User: A lysine juts from one loop of this target, right beside a glutamate. How does an antibody fit around it?

The target, a methionine--tRNA ligase sequence from the Patescibacteria group: MISYEDFKKVDLKTATIEKAEAVEGSEKLVRLEINVGSEKRQIVAGVIKNYPPETLTGKQIIIVANLEPKKLMGLESQGMLLAVDSPDGPILLTPDKKVEDGAIIK

The starting antibody Fv: VH: EVQLQQSGAELVRPGALVKLSCKASGFSVTELLIHWVKQRPEQGLEWIGWIILGKDRIIYDPRFRGKASITADTSSNTAYLQLSSLTSEDAAVYYCATHPYNSPLSLAYWGQGTTLTVSA VL: DIQMTQSPSSLFASLGGKVTITCKASQDVIRDLAWFQHKPGKGPRLLIHYGSYLVPGIPSRFSGSGSGRDYSFSISNLEPEDIATYYCLQDLAYSTFGGGTKLEIK

Computed backbone of the complex, before any changes:
Amino acid sequence: MISYEDFKKVDLKTATIEKAEAVEGSEKLVRLEINVGSEKRQIVAGVIKNYPPETLTGKQIIIVANLEPKKLMGLESQGMLLAVDSPDGPILLTPDKKVEDGAIIK
Amino acid sequence: EVQLQQSGAELVRPGALVKLSCKASGFSVTELLIHWVKQRPEQGLEWIGWIILGKDRIIYDPRFRGKASITADTSSNTAYLQLSSLTSEDAAVYYCATHPYNSPLSLAYWGQGTTLTVSA
Amino acid sequence: DIQMTQSPSSLFASLGGKVTITCKASQDVIRDLAWFQHKPGKGPRLLIHYGSYLVPGIPSRFSGSGSGRDYSFSISNLEPEDIATYYCLQDLAYSTFGGGTKLEIK
């Protein structure tokens, strides 16, 4: 069990995908340029199995905004998108209705 | 019933060229990702590369560039592996394996394998 | 190039026993990791995909776990039909097999 104070340490925000490109050598990784309202970032994610890159542009997503950057295939990933961990591959979490980029999630 | 049918065993001389085939049938989707895998008895499995039938996209393991050439005939659902400048190190069983493009089940279906023998 | 280090290279076990095989990737493969069974004269058989999901039709005595770079595969209640060589595969980019683990049952 975690406290509400522990939960508040995780900075969850909405973002819009502005660009999506497949990563060389991978049929699964996509490089995303996202708008988090106050800034733009790069995220690398393994979602192509369910989300070909051409279907991602314009989609809103939820990210962990305060996660330490990580490299995947030499590309920096500045956060982590949220997805359901399913046997058919990851399924994105999105706002039910369109919202502002960088909106706070509680 | 879904199947991958590979071409028959090959006996070739060093320096020659060989072309192996892998025909997919019984799949309900048009886009298949066909992998080629090399298996030598003491070396285990080595991935060579893949091609997407129905798209013009091919990826090779860097160690097989210049050795292997993967092609396809989408109208017959057949992928090909061409091996050039054959040496004794190329003697192996070669498998094709597949899954539908964007399927989470990587290399779910396998062919029976093709034995390549290289004889001096 | 993602390298896979599989351990051990061979195992001896008793019927009804349990064995565990590990694979370590040279970088994070974000659970894009599968386990295969290979018997002589047959093509490999997919057992586990995405680190831990059992392929339909595979007995539940096979299991997989792990994340990041470190993955494990276990067989419980060993049966004679489990005599085989087992391989992990990362399929994130440029697909790489582990070196294999030959299982023998006494």
């Amino acid at each position: 069990m975690i406290s509400y104070e522990d939960f508040k340490k995780v900075d969850l925000k909405t973002a819009t995908i502005e660009k999506a490109e497949a990563v060389e050598g991978s049929e699964k990784l996509v490089r995303l340029e996202i708008n988090v309202g106050s800034e733009k970032r790069q995220i690398v994610a393994g979602v192509i199995k369910n989300y070909p890159p051409e279907t991602l542009t314009g989609k809103q997503i939820i990210i962990v905004a305060n996660l330490e950057p990580k490299k995947l295939m030499g590309l920096e990933s500045q956060g982590m998108l949220l997805a359901v961990d399913s046997p058919d591959g990851p399924i994105l979490l999105t706002p039910d209705k369109k919202v502002e980029d960088g909106a706070i999630i509680k | 019933e879904v199947q991958l049918q590979q071409s028959g065993a090959e006996l070739v001389r060093p320096g020659a060229l060989v072309k192996l085939s892998c025909k997919a049938s019984g799949f309900s989707v048009t886009e298949l990702l066909i992998h080629w895998v090399k298996q030598r008895p003491e070396q285990g499995l080595e991935w060579i590369g893949w091609i997407i039938l129905g798209k013009d996209r091919i990826i090779y393991d860097p160690r097989f560039r210049g050795k292997a050439s993967i092609t396809a005939d989408t109208s017959s659902n057949t992928a090909y592996l061409q091996l050039s400048s054959l040496t004794s190190e190329d003697a192996a069983v070669y498998y094709c394996a597949t899954h539908p493009y964007n399927s989470p089940l990587s290399l779910a279906y396998w062919g029976q394998g093709t034995t390549l023998t290289v004889s001096a | 190039d993602i390298q896979m280090t599989q351990s051990p290279s061979s195992l001896f076990a008793s019927l009804g026993g349990k064995v565990t095989i590990t694979c370590k990737a040279s970088q994070d493969v974000i659970r894009d990791l599968a386990w295969f069974q290979h018997k002589p004269g047959k093509g490999p058989r997919l057992l586990i995909h995405y680190g831990s999901y059992l392929v339909p039709g595979i007995p539940s005595r096979f299991s997989g776990s792990g994340s990041g770079r470190d993955y494990s595969f276990s067989i419980s209640n060993l049966e004679p039909e489990d005599i085989a060589t087992y391989y992990c595969l990362q399929d994130l980019a440029y697909s790489t097999f582990g070196g294999g683990t030959k299982l023998e049952i006494k």

Expert: That lysine is K28, and the light chain meets it with two aspartates. Heavy and light residues carry H: and L:, numbered sequentially along each chain, while target residues have no prefix. All structures and binding effects here are computed, with nothing measured.

User: What does L:L92Y do in CDR-L3?

Expert: It is predicted to diminish binding. The leucine rests against L29, and its backbone hydrogen-bonds to S26. The mutant has no reliable pose, so crowding by the ring is only a guess. The starting design remains the template, the best so far.

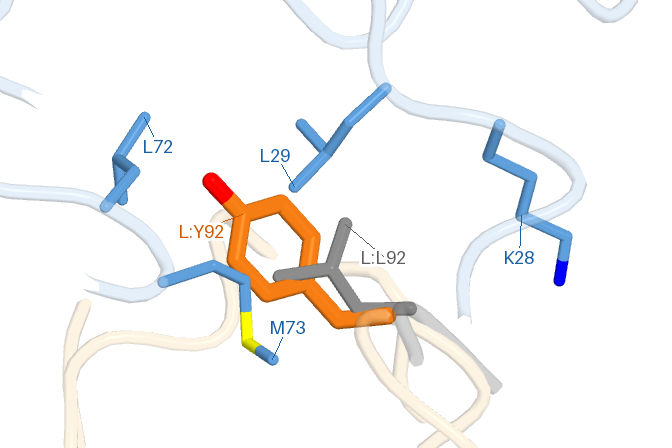
L:L92Y laid onto the earlier pose near K28, L29, L72 and M73, with the old side chain gray, the new one orange and target residues blue. These views use one predicted model apiece and draw its polar contacts as dashes; some don't hold up in repeat predictions, and the text doesn't count them.

User: And H:R57F, in CDR-H2?

Expert: Predicted binding diminishes here too. The arginine only grazes A22, V23 and S26, and the mutant cannot be placed with confidence, so contacts leave the loss unexplained.

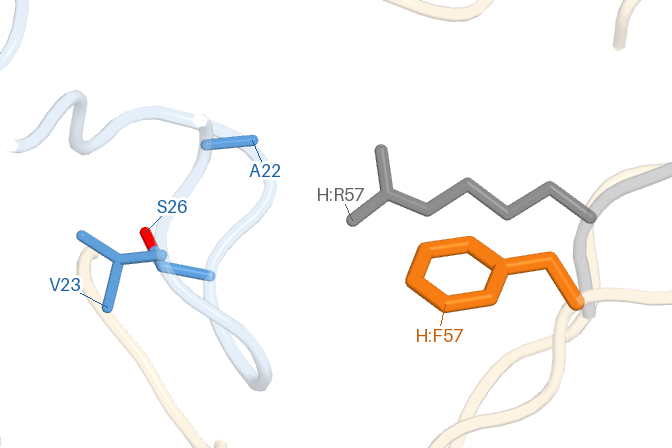
H:R57F beside A22, V23 and S26.

User: How about H:L33E in CDR-H1?

Expert: Binding is predicted to stay about level. Leucine's contact with E27 gives way to a salt bridge with K49, and H:R57 pairs with E27, but L:Y94 stops leaning on G25. Gains and losses may cancel, and the template stands.

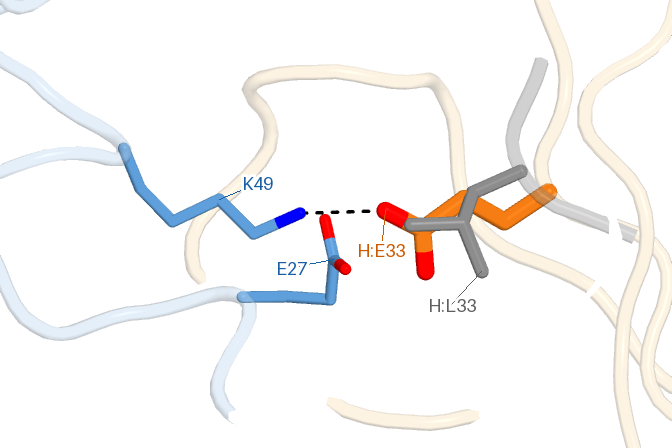
H:L33E with E27 and K49.

User: What happens with L:D32Y in CDR-L1?

Expert: This edit is predicted to boost binding greatly. The aspartate forms a salt bridge with K28. Tyrosine gives that up but still lies against the lysine, and it also reaches G46, touching it and hydrogen-bonding to its backbone. With L:D91 already pairing with K28, that reach is probably worth more than a second charge. The mutant becomes the template.

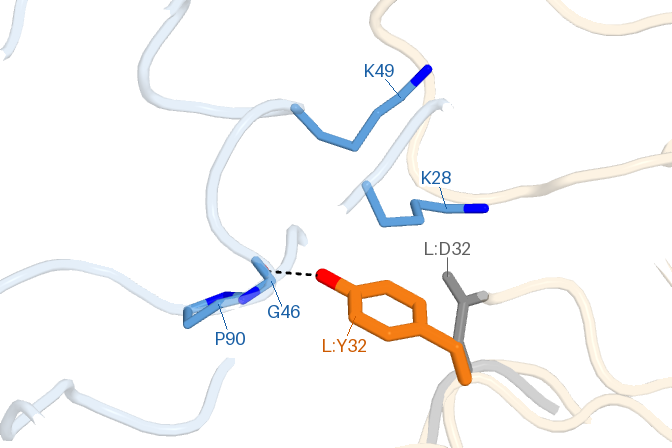
L:D32Y among K28, G46, K49 and P90.

User: What about L:Y53H in CDR-L2?

Expert: A steep drop in binding is predicted. Tyrosine covers D85, S86 and P87, whereas histidine retains only the hydrogen bond to D85, and L:H49 loses P87 as well. This stretch seems to need a broader, less polar ring.

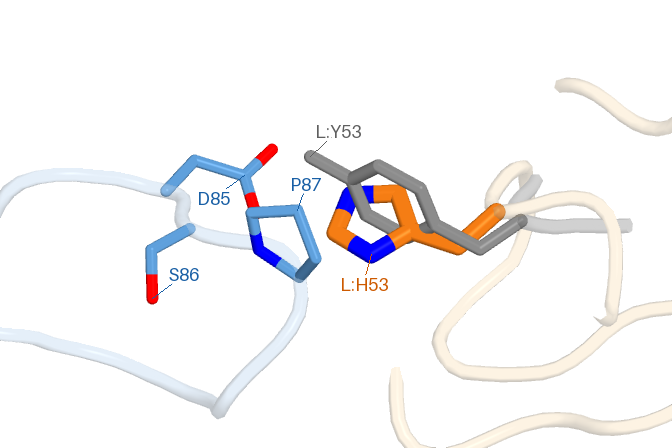
L:Y53H against D85, S86 and P87.

User: And L:S95Y in CDR-L3?

Expert: It boosts predicted binding. Serine makes no lasting contact, while tyrosine hydrogen-bonds to both E27 and K28, presumably because it is long enough to carry a hydroxyl to them. The edit joins L:D32Y in the template.

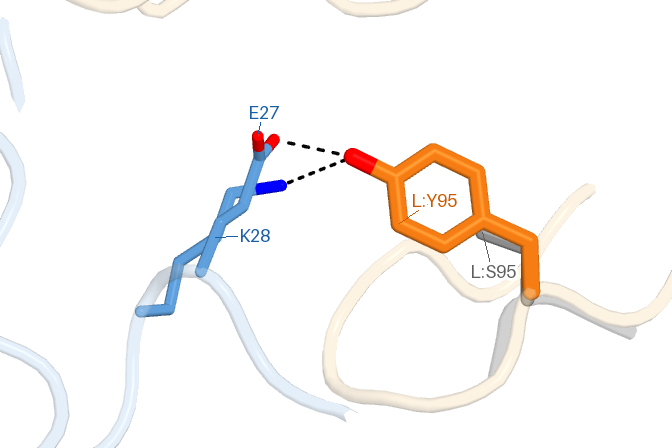
L:S95Y with E27 and K28.

User: How does L:Y32H fare?

Expert: It is predicted to diminish binding sharply. Histidine stays against K28 but loses both the contact and the hydrogen bond with G46. A ring alone is apparently not enough.

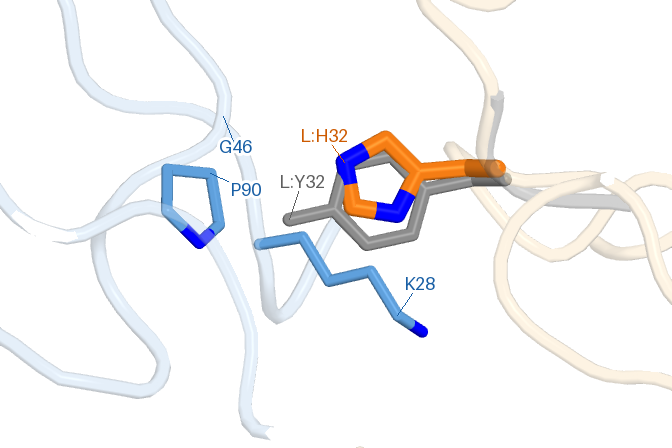
L:Y32H near K28, G46 and P90.

User: What does L:L92F do?

Expert: Modelled binding diminishes greatly. As with tyrosine here, no dependable pose emerges to compare with leucine's hold on S26 and L29. Together the mutants suggest that this spot has little room for an aromatic ring.

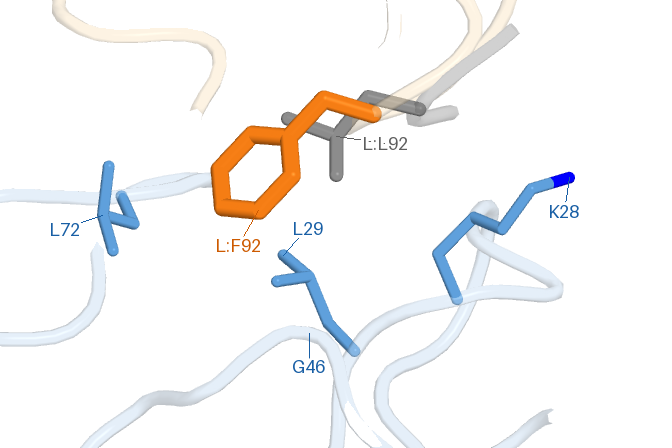
L:L92F near K28, L29, G46 and L72.

User: And next door, L:A93V?

Expert: The prediction is a large loss of binding. Alanine sits against S26 and M73, but valine keeps only M73. L:I2 and L:Q27 also let go of M73, and H:S106 loses its hydrogen bond to K28. The branched side chain may wedge a close fit apart.

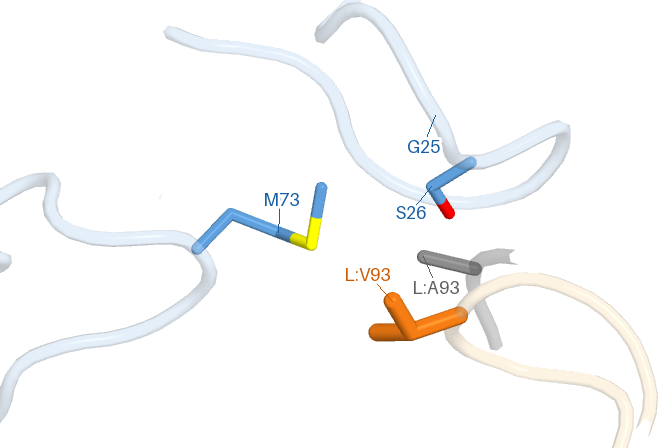
L:A93V beside G25, S26 and M73.

User: What about L:Y32E?

Expert: That is predicted to diminish binding. Glutamate forms salt bridges with K28 and K49, yet the G46 contacts vanish, as does the hydrogen bond from L:Y95 to K28. Charge pairing seems not to repay those losses.

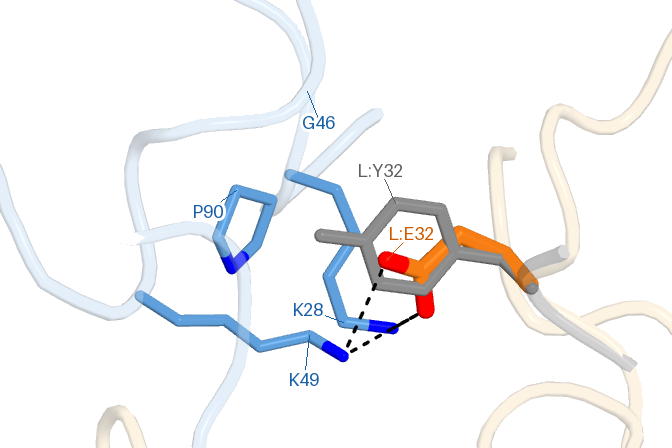
L:Y32E among K28, G46, K49 and P90.

User: And L:Y50D in CDR-L2?

Expert: Predicted binding diminishes. The tyrosine just brushes D85, S86, G89 and P90. Aspartate pairs with K49 instead, while hydrogen bonds from the H:Y101 backbone to K49 and from H:S106 to K28 disappear. The new pairing may come at the heavy chain's expense.

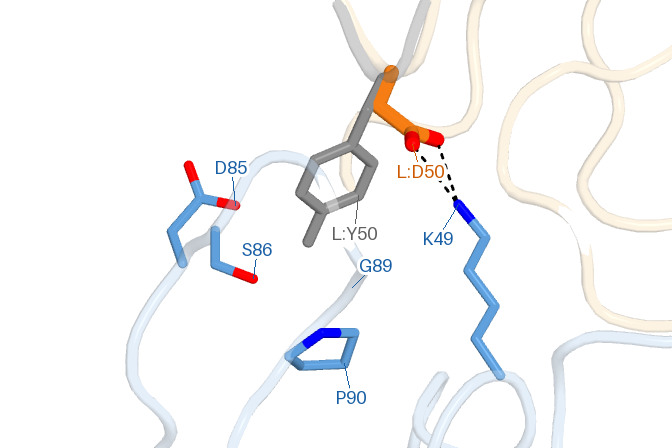
L:Y50D with K49, D85, S86, G89 and P90.

User: What follows from L:Y95T?

Expert: Binding is expected to diminish. Threonine has a hydroxyl but, like serine, seems too short to engage E27 and K28. The same two heavy-chain hydrogen bonds go, and L:D91 ends up near the like charge of E27.

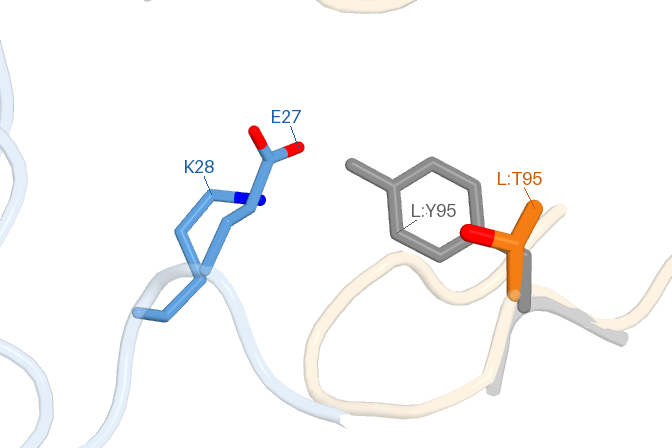
L:Y95T near E27 and K28.

User: What does L:Y32D do in the current template?

Expert: The reversal is predicted to diminish binding severely. The K28 salt bridge returns, but G46 is abandoned and L:Y95 loses its bond to K28. Every replacement tried for this tyrosine misses G46, which points to that contact as its advantage.

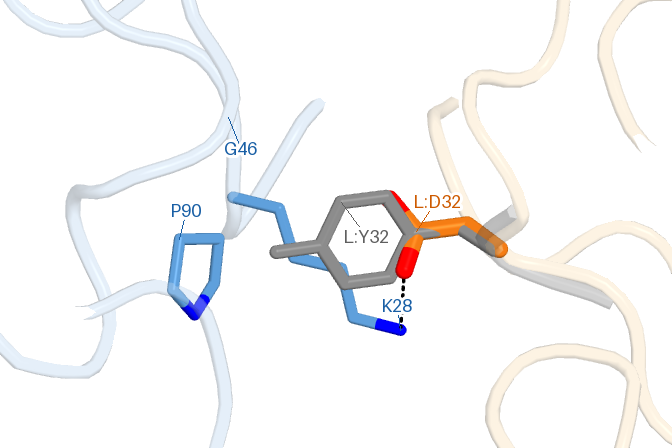
L:Y32D near K28, G46 and P90.

User: How about L:Y53F?

Expert: A boost in binding is predicted. Phenylalanine gives up the hydrogen bond to D85 and lies across D85, S86 and P87. L:Y50 now supplies a hydrogen bond to D85, and both it and L:R31 settle against that residue. Taken with the histidine mutant, this suggests that coverage matters more than a polar group here. The template takes the edit.

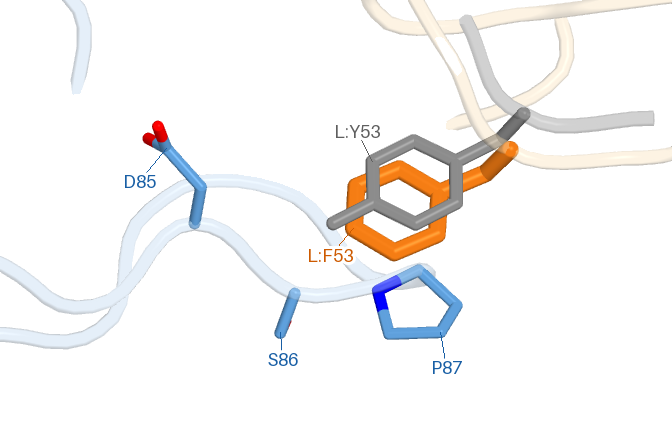
L:Y53F against D85, S86 and P87.

User: And L:Y94Q in CDR-L3?

Expert: Predicted binding is essentially unchanged. Tyrosine touches G25 and M73 and shares a backbone hydrogen bond with G25, while glutamine only skims G25. L:Q27 loses its bond to M73, and L:Y95 gains contact with E27. The contacts don't make clear why this costs so little. The template keeps tyrosine.

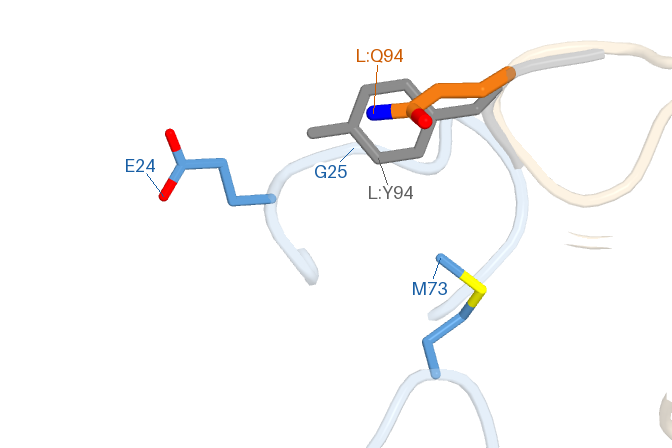
L:Y94Q beside E24, G25 and M73.

User: Which design comes out best?

Expert: The one carrying L:D32Y, L:S95Y and L:Y53F. It is predicted to bind far better than the start, with a confidently modelled interface.

Its sequences: VH: EVQLQQSGAELVRPGALVKLSCKASGFSVTELLIHWVKQRPEQGLEWIGWIILGKDRIIYDPRFRGKASITADTSSNTAYLQLSSLTSEDAAVYYCATHPYNSPLSLAYWGQGTTLTVSA VL: DIQMTQSPSSLFASLGGKVTITCKASQDVIRYLAWFQHKPGKGPRLLIHYGSFLVPGIPSRFSGSGSGRDYSFSISNLEPEDIATYYCLQDLAYYTFGGGTKLEIK

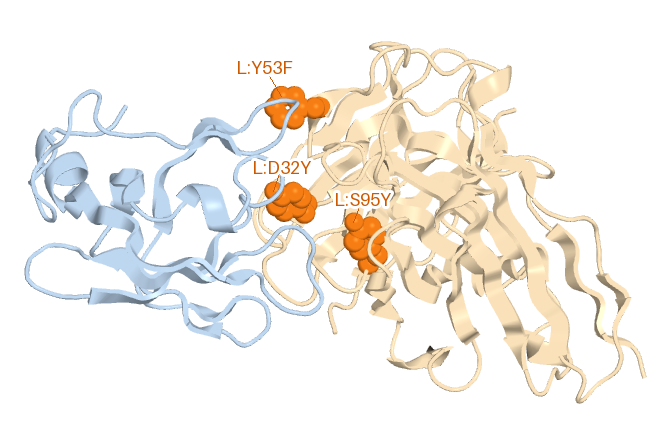
The final complex, with the target pale blue, the binder pale orange and side chains that differ from the start as orange spheres.

User: So what does this target want from a binder?

Expert: The predictions favor a light chain that surrounds K28: a tyrosine at L:32 reaching on to G46, a tyrosine at L:95 bonding to E27 and K28, and L:D91 supplying the countercharge. They favor phenylalanine at L:53 across D85 to P87, tyrosine beside it at L:50, leucine at L:92 against L29, and a small alanine at L:93 by S26 and M73. Salt bridges from L:D28 to K70 and L:R31 to D85 also persist, though no edit tests them.

They disfavor rings at L:92, valine at L:93, histidine at L:32 or L:53, short side chains at L:95 and phenylalanine at H:57. Above all, they argue against trading the tyrosines at L:32 and L:50 for acids simply because lysines lie nearby.